The surface that the binder covered was made of a helix, the strands beside it and a few surrounding loops, with hydrophobic side chains set among charged ones. It belonged to a putative restriction endonuclease domain-containing protein from Bacillaceae.

Here was the target: MVLPQESNSLSYAQYMELEDDIQYEVIDGQIYNMSPSPNVKHQAIAMELATEFNLFFRNQKCMVLGEMDVCLCGKRDVTQENEWVKPDIMIVCDKTKIQENYISGAPDLIVEILSKSTAKIDKMIKFNRYQRAGVKEYWIVDPAHEIIDIYKLENNLYKQGGTYANNEVINVGIVDDLSINLKDVFRDNGI

And here was the starting design, a three-helix minibinder of 65 residues: SVEPQVHFIRQLLAYEMSDGMSKEELEEYRQEMIDTVRNDPDNTEEMAEEIVKAIREMVEEEKNQ

The two are predicted to dock like this:
């Protein structure tokens, strides 16, 4: 860990100037460990999910992105941004939030894929922070058990949107006509 | 109600415990998790309330440092 457990003093504008091998997230003024080092199964699931999303969204206004910084506060002046995260996958339907090198404001949907390199507390803090930011739909993927947990924002609070096994179908809540067959997401790659 | 956050914590803990399990064990455990969530959403509410309380205290302590 390059910057362990300390208060953040940098704006996002200053963070962007750091060396590429210095990566961390900032939530509520606190620095959180660098992004997880994904294993092959994590990456395979991420790619299959992104494929399913892009098959639907490629000709629509929403954009599917992965591994890009998000300034959750969505401030107009990037020198005033002091909180940022880097979700595994996101869907952004408000194109005014899309900047050249980052997302300014809450995505409509965030997917986080669990890994052993990520502290439990980081995920718990993110749950509450995404709720406060207004992220409409939050997916947690357990690659070991091959389960997806969904939380949907209702009246500014997350409610359970279902827990789905690797043989089930999810209806993506931010749109009307997208279903994802989890057999495709968790397809057996011999891992 | 802390039910959604309780469920979230339960899922994180289950993932932590998956280390070293065979594919067959993971499949069996998956089914148990699904059945538990769908049939008895309140079955560990007391323990989960303690966990949520502990997390809230950690977050509050970090804000005061």
């Amino acid at each position: 860990m390059v910057l362990p457990q300390e208060s953040n003093s940098l704006s996002y504008a200053q963070y962007m100037e750091l060396e590429d091998d210095i990566q961390y997230e900032v939530i509520d003024g606190q620095i959180y460990n660098m992004s997880p080092s994904p294993n092959v199964k994590h990456q395979a699931i991420a790619m299959e999910l992104a494929t399913e999303f892009n098959l639907f969204f490629r000709n629509q206004k929403c954009m599917v992105l992965g591994e890009m910084d998000v300034c959750l506060c969505g401030k107009r002046d990037v020198t005033q941004e002091n909180e940022w995260v880097k979700p595994d996958i996101m869907i952004v339907c408000d194109k005014t939030k899309i900047q050249e090198n980052y997302i300014s404001g809450a995505p409509d949907l965030i997917v986080e894929i669990l890994s052993k390199s990520t502290a439990k507390i980081d995920k718990m803090i993110k749950f509450n922070r995404y709720q406060r930011a207004g992220v409409k739909e939050y997916w947690i993927v357990d690659p070991a058990h091959e389960i997806i947990d969904i939380y949907k924002l209702e009246n500014n609070l997350y409610k359970q949107g279902g827990t789905y096994a690797n043989n089930e179908v999810i209806n993506v809540g931010i749109v009307d006509d997208l279903s994802i067959n989890l057999k495709d997401v968790f397809r057996d790659n011999g891992i | 109600s802390v039910e959604p956050q309780v469920h979230f914590i339960r899922q994180l803990l289950a993932y932590e415990m998956s280390d070293g399990m065979s594919k067959e064990e993971l499949e069996e455990y998956r089914q148990e998790m699904i059945d538990t969530v769908r049939n008895d959403p309140d079955n560990t509410e007391e323990m989960a309330e303690e966990i949520v309380k502990a997390i809230r205290e950690m977050v509050e302590e970090e804000k005061n440092q």

Every structure and effect you will hear about came from computational prediction, not from measurement. Mutations were always in the binder, and each mutant was made from, and compared with, the best design so far, which I'll call the working design.

We began with P4->F, L12->W and A14->L, all in helix 1. Predicted engagement of the target waned sharply. P4 had rested against the target's Y151, Y158 and K159, and L12 against its L114 and K123, while A14 only grazed its H145. Three larger side chains may have crowded this face, though the mutant could not be placed reliably.

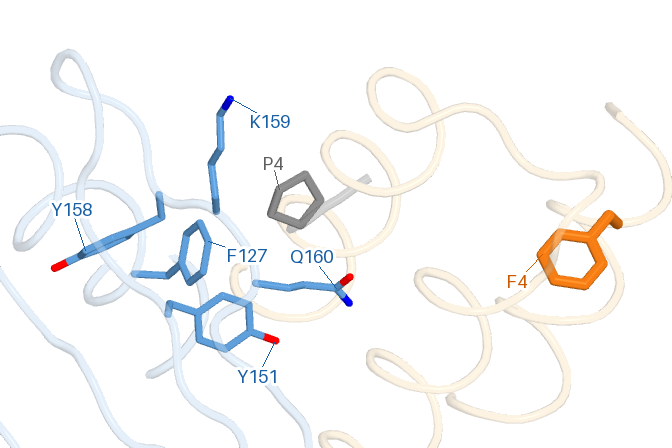
P4->F is overlaid on the earlier pose near target Y151, Y158 and K159, with the old side chain gray, the new one orange and target residues blue. The close-ups each come from a single predicted structure, whose polar contacts are dashed; the text counts only contacts that most of the models share.

After I9->E, R30->T and I55->V, one in each helix, the binder was predicted to bind far more loosely. I9 and I55 had both touched target M124, and R30 had hydrogen-bonded to the backbone of target H145. No dependable pose remained. A charge beside methionine or the loss of arginine's reach could each have contributed.

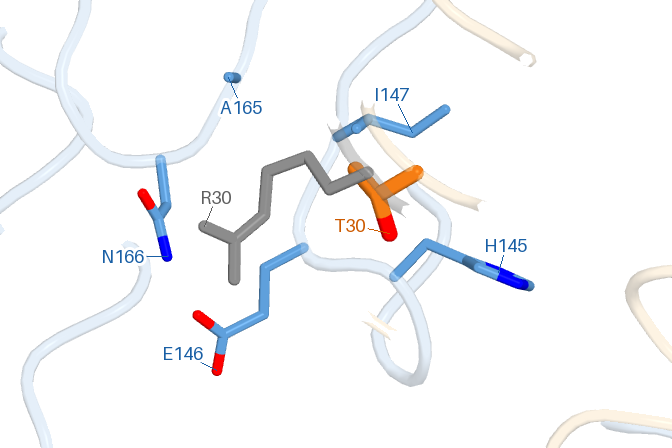
R30->T is shown with target H145, I147, A165 and N166.

Following F8->M, I34->E and E62->I, the binder was expected to hold the target much less tightly. F8 had nestled among target F127, Y138, I140 and Y151, and I34 had lain against target I147, whereas E62 had no lasting contact. The pose became uncertain, perhaps partly because glutamate suited that nonpolar neighbor poorly.

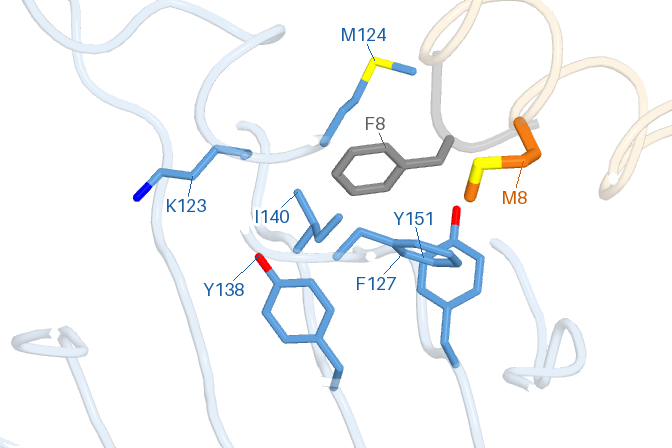
F8->M is shown among target F127, Y138, I140 and Y151.

For L26->A alone, computed binding was far lower. From helix 2, the leucine had covered target A144 and H145. Alanine was probably too short to do that or to support the binder's own core, and no clear placement emerged.

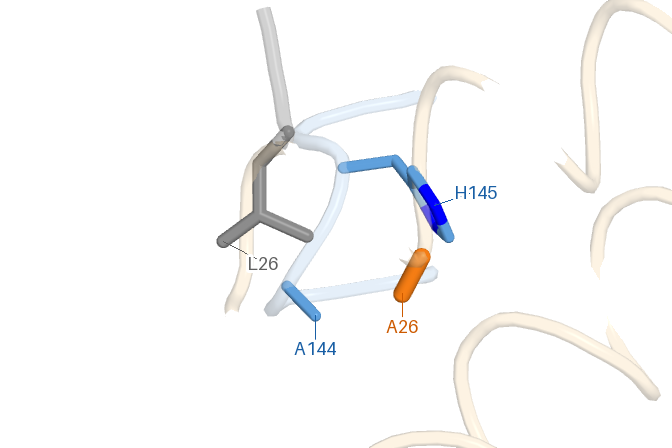
L26->A is overlaid on the earlier pose beside target A144 and H145.

The mutant carrying F8->L, L26->K and R30->M was predicted to bind much less strongly than the working design. The ring in the pocket by target F127 was replaced together with two side chains that met target H145. Without a trustworthy pose, I couldn't separate their effects.

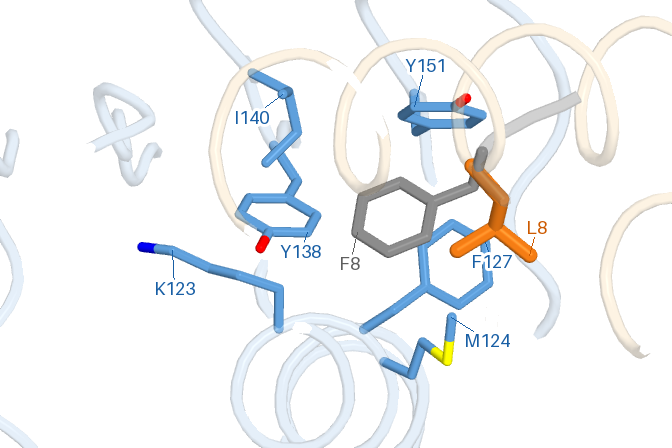
F8->L is overlaid on the earlier pose among target F127, I140 and Y151.

With E3->G, P4->K and M58->A, modelled engagement fell steeply. E3 had only brushed target Q160, and M58 had no regular partner on the target. Lysine at position 4 may have been repelled by target K159, or glycine and alanine may have loosened the fold, but the complex was too uncertain to tell.

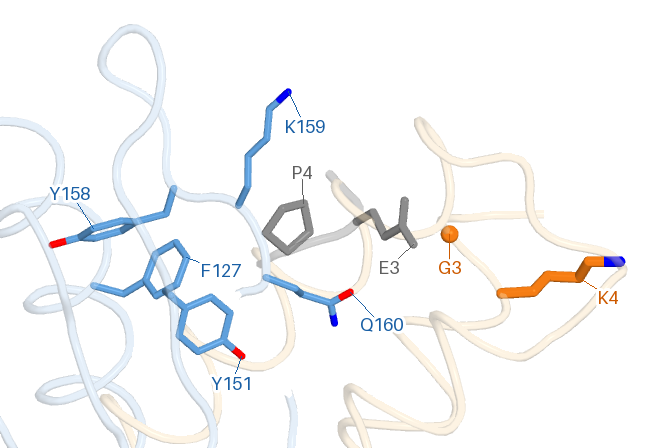
P4->K and E3->G are overlaid on the earlier pose near target Y151, K159 and Q160.

After Q5->P, the prediction was for much looser binding. Q5 had leaned on target F127 and hydrogen-bonded to target N128. Proline could not supply that side-chain bond and may have distorted the start of helix 1. The mutant found no convincing position.

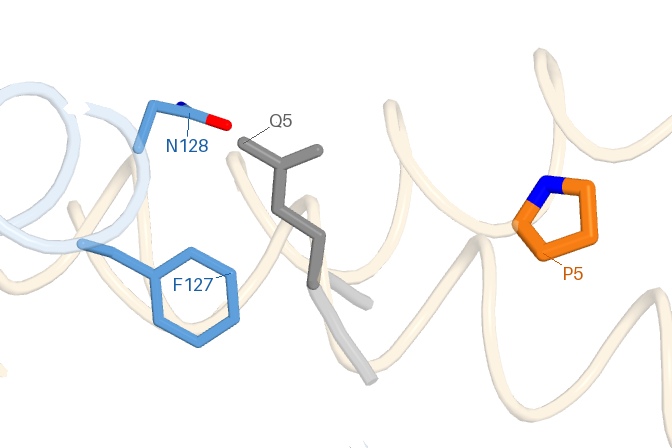
Q5->P is overlaid on the earlier pose beside target F127 and N128.

Following R38->K, in helix 2, the binder was expected to bind less tightly. Arginine had formed both a hydrogen bond to the backbone of target T163 and a salt bridge with target E168. Lysine kept the charge, yet the pose became unreliable, suggesting that arginine's longer, branched tip mattered.

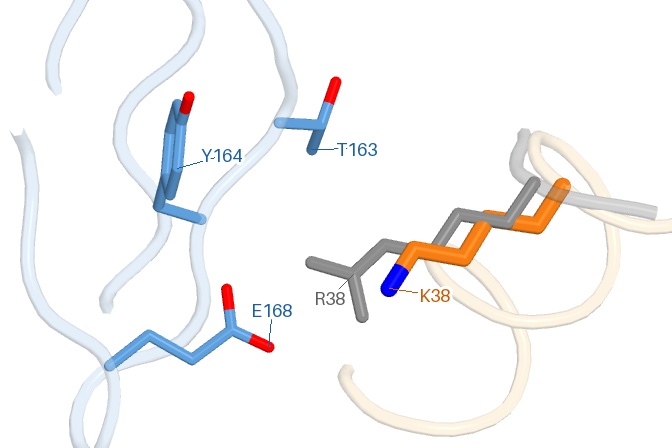
R38->K is shown with target T163, Y164 and E168.

For F8->L, E49->A and K53->A, predicted binding was far higher, and this mutant became the working design. L8 kept target F127, I140 and Y151 but gave up K123 and Y138. Positions 49 and 53, in helix 3, made no consistent contact before or after. The binder shifted: its P4 reached target F127, its Y15 target K120 and its Y29 target I121, while its L26 left target A144.

The smaller leucine may have let it reseat, and alanines may have steadied helix 3. But remember that F8->L had also appeared in a much poorer mutant, so no single mutation could take the credit.

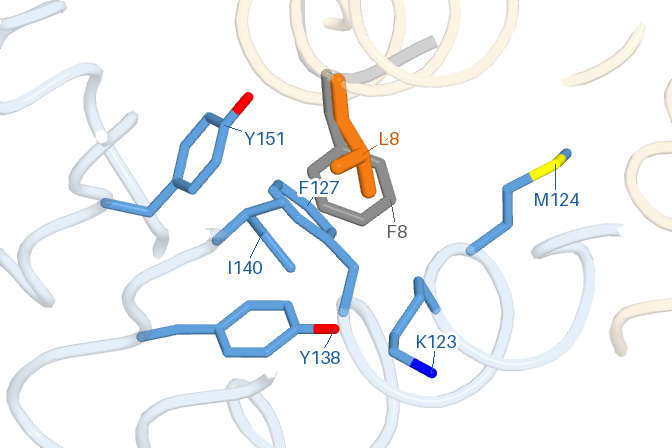
F8->L is shown among target K123, F127, Y138, I140 and Y151.

The mutant with Y15->D, K23->D and K63->M was computed to bind less strongly than this new working design. Only Y15, on helix 1, had been in steady contact, spanning two target loops and hydrogen-bonding to the backbone of target S115 and K116. Aspartate paired with target K120, but covered less surface and sat near the like charge of target D142, probably a poor trade.

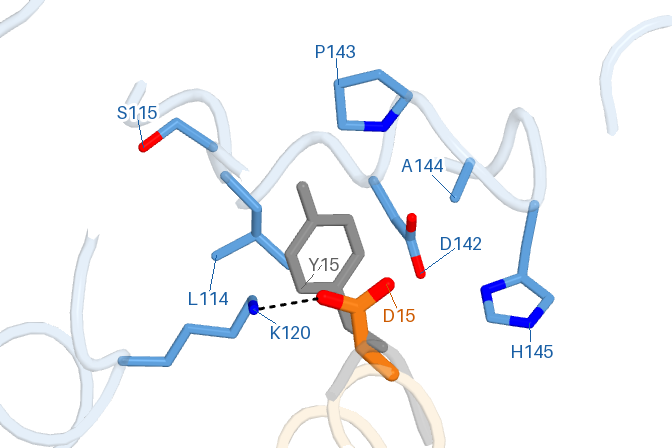
Y15->D is shown with target L114, S115, K120 and D142.

With A14->H, predicted engagement persisted about unchanged. Histidine hydrogen-bonded to target H145, which alanine had scarcely reached. Such a bond at the rim may merely have replaced one with water, and the working design kept its alanine.

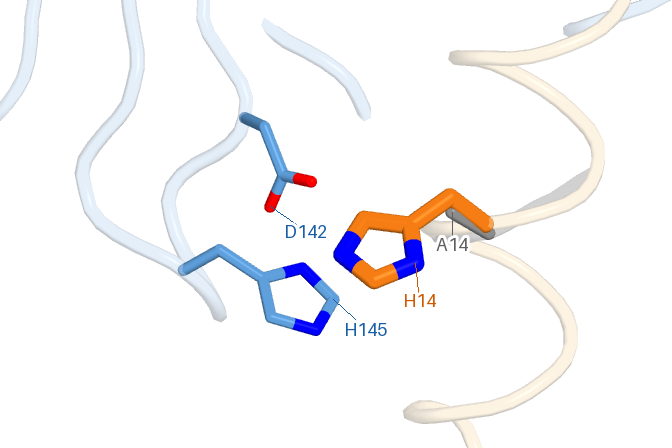
A14->H is shown beside target D142 and H145.

After Q5->W, T36->M and D42->Q, modelled binding was far looser. W5 lost the hydrogen bond to target N128, while M36 met the same target I121, M124 and I125 as threonine had. In the loop after helix 2, Q42 lost salt bridges to target R129 and R132, and the binder's D40 lost its own to R129. Those broken charge pairs were a plausible cause.

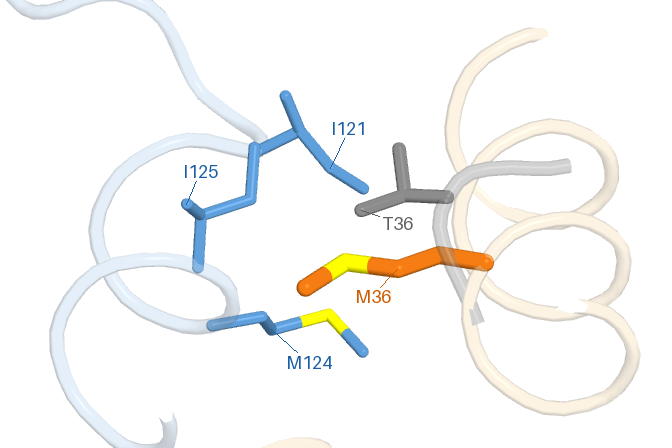
T36->M is shown against target I121, M124 and I125.

Following Y15->K, D19->W and T36->W, the binder was expected to bind much less tightly. K15 gained a salt bridge with target D142 but lost tyrosine's hydrogen bonds to the target backbone. W19 gave up aspartate's contact with target K116, and W36 retained only target I125. Apparently neither a matching charge nor extra bulk made up for the lost fit.

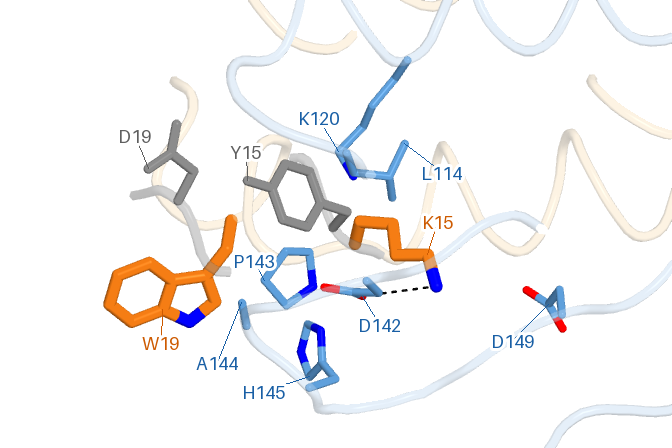
Y15->K and D19->W are shown with target L114, K120 and D142.

For P4->D, D40->T and D42->L, computed binding was far lower. These mutations put a charge where proline had met target F127 and Y151, and removed both loop acids that had paired with target R129. Either change could have explained why no reliable arrangement was found.

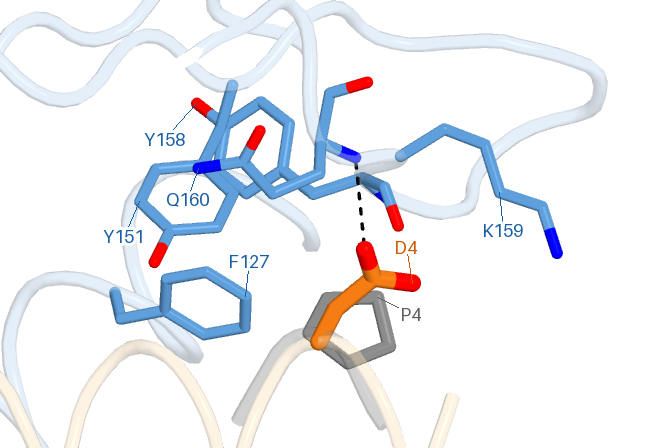
P4->D is shown near target F127, Y151, Y158 and K159.

The L12->F mutant was predicted to bind less strongly than the working design. Phenylalanine kept leucine's contacts with target L114, K120, K123 and M124, and even added target I140. The contacts didn't explain the decline, though a rigid ring may have fitted less comfortably.

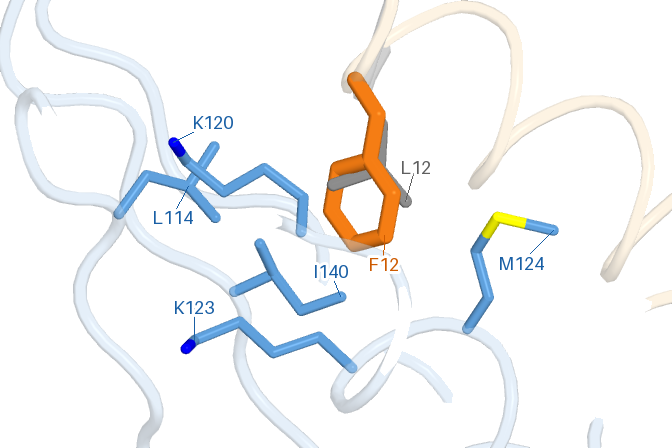
L12->F is shown among target L114, K123, M124 and I140.

With the loop mutations D19->Q, D40->G and P41->Y, modelled engagement waned greatly. Q19 hardly reached target K116, G40 lost the bonds to target N128 and R129, and Y41 lost proline's contact with target D28. The binder also shifted, taking its Y29 and E32 off target I121, so the loop after helix 2 may have helped position that helix.

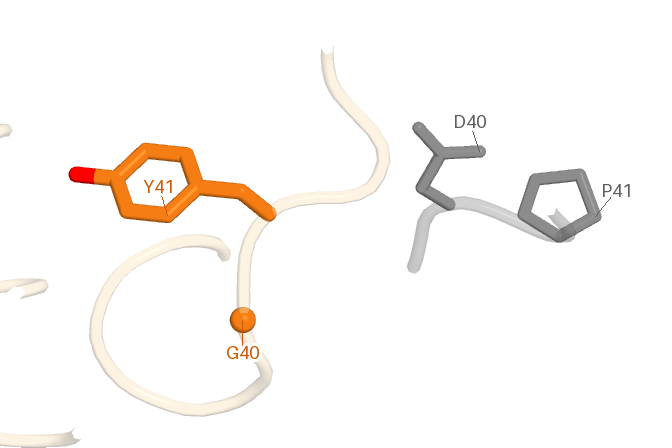
D40->G and P41->Y are shown with the old binder laid onto the new pose and no target residue near enough to draw.

After M58->L, the binder was predicted to bind tighter, and the mutation joined the working design. Neither side chain at this helix 3 position made steady contact with the target. Elsewhere, the binder's Y15 gained hydrogen bonds with target L114 and K116, and its E16 with K116, all involving backbone atoms. Leucine may have acted indirectly, through the packing of the binder's helices.

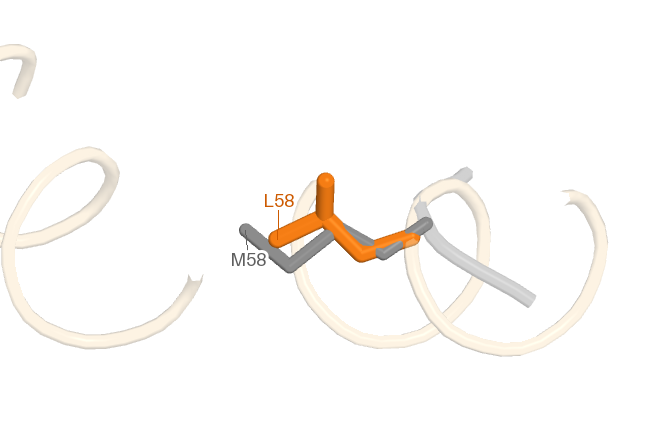
M58->L is shown with no target residue near enough to draw.

Following P4->L, the binder was expected to bind less tightly. Leucine reached beyond target F127 and Y151 to Y158, K159 and Q160. However, the binder's H7 lost its hydrogen bond to target T163, and its L8 backbone lost one to target Y151. The larger side chain may have nudged helix 1 out of place.

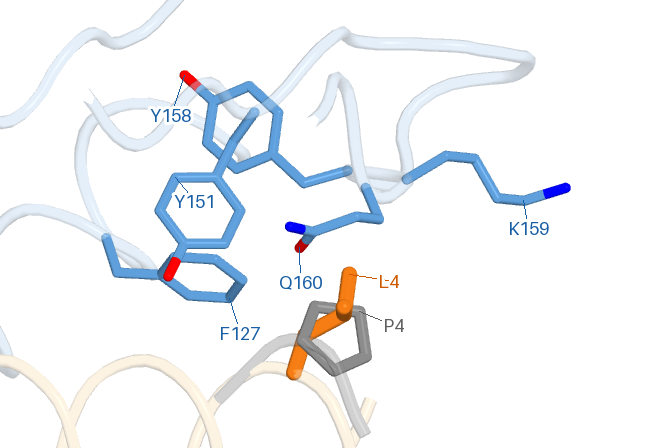
P4->L is shown with target F127, Y151, Y158, K159 and Q160.

So the best design overall carried F8->L, E49->A, K53->A and M58->L. It was predicted to bind far better than the start, with a confidently modelled interface.

This was its sequence: SVEPQVHLIRQLLAYEMSDGMSKEELEEYRQEMIDTVRNDPDNTEEMAAEIVAAIRELVEEEKNQ

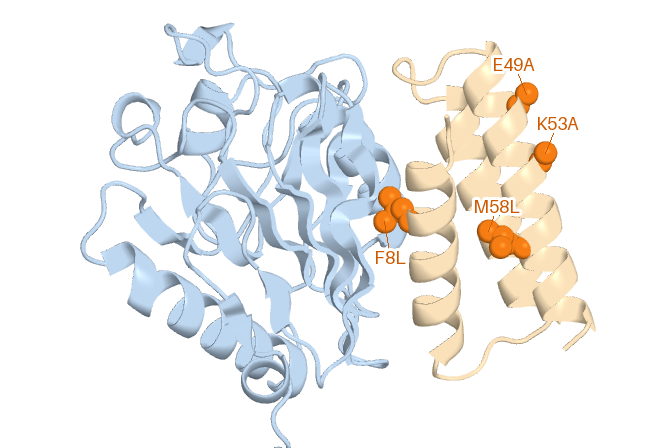
The whole final complex is shown with the target pale blue, the binder pale orange and the side chains that differ from the start as orange spheres.

What, then, did this target want from a binder? Along helix 1, the predictions favored modestly sized nonpolar side chains: P4 and L8 against target F127 and Y151, and I9 and L12 against target M124. Beside them, the binder's H7 hydrogen-bonded to target D149 and T163, and its Y15 offered a broad, polar-tipped ring to the loops holding target S115 and D142.

In the final pose, the binder's Y29, M33 and T36 covered the hydrophobic patch of target I121, M124 and I125, and its acidic D40 and D42 met the basic patch of target R129 and R132. Away from the interface, leucine was favored over methionine at binder position 58.

The predictions argued against extra bulk at binder positions 4 and 12, and against proline at 5. With less certainty, because those mutations came in groups, they also argued against charges at 4 or 15 and against removing the acids at 40 and 42. Above all, they favored preserving the fit of the whole interface over adding contacts at one residue.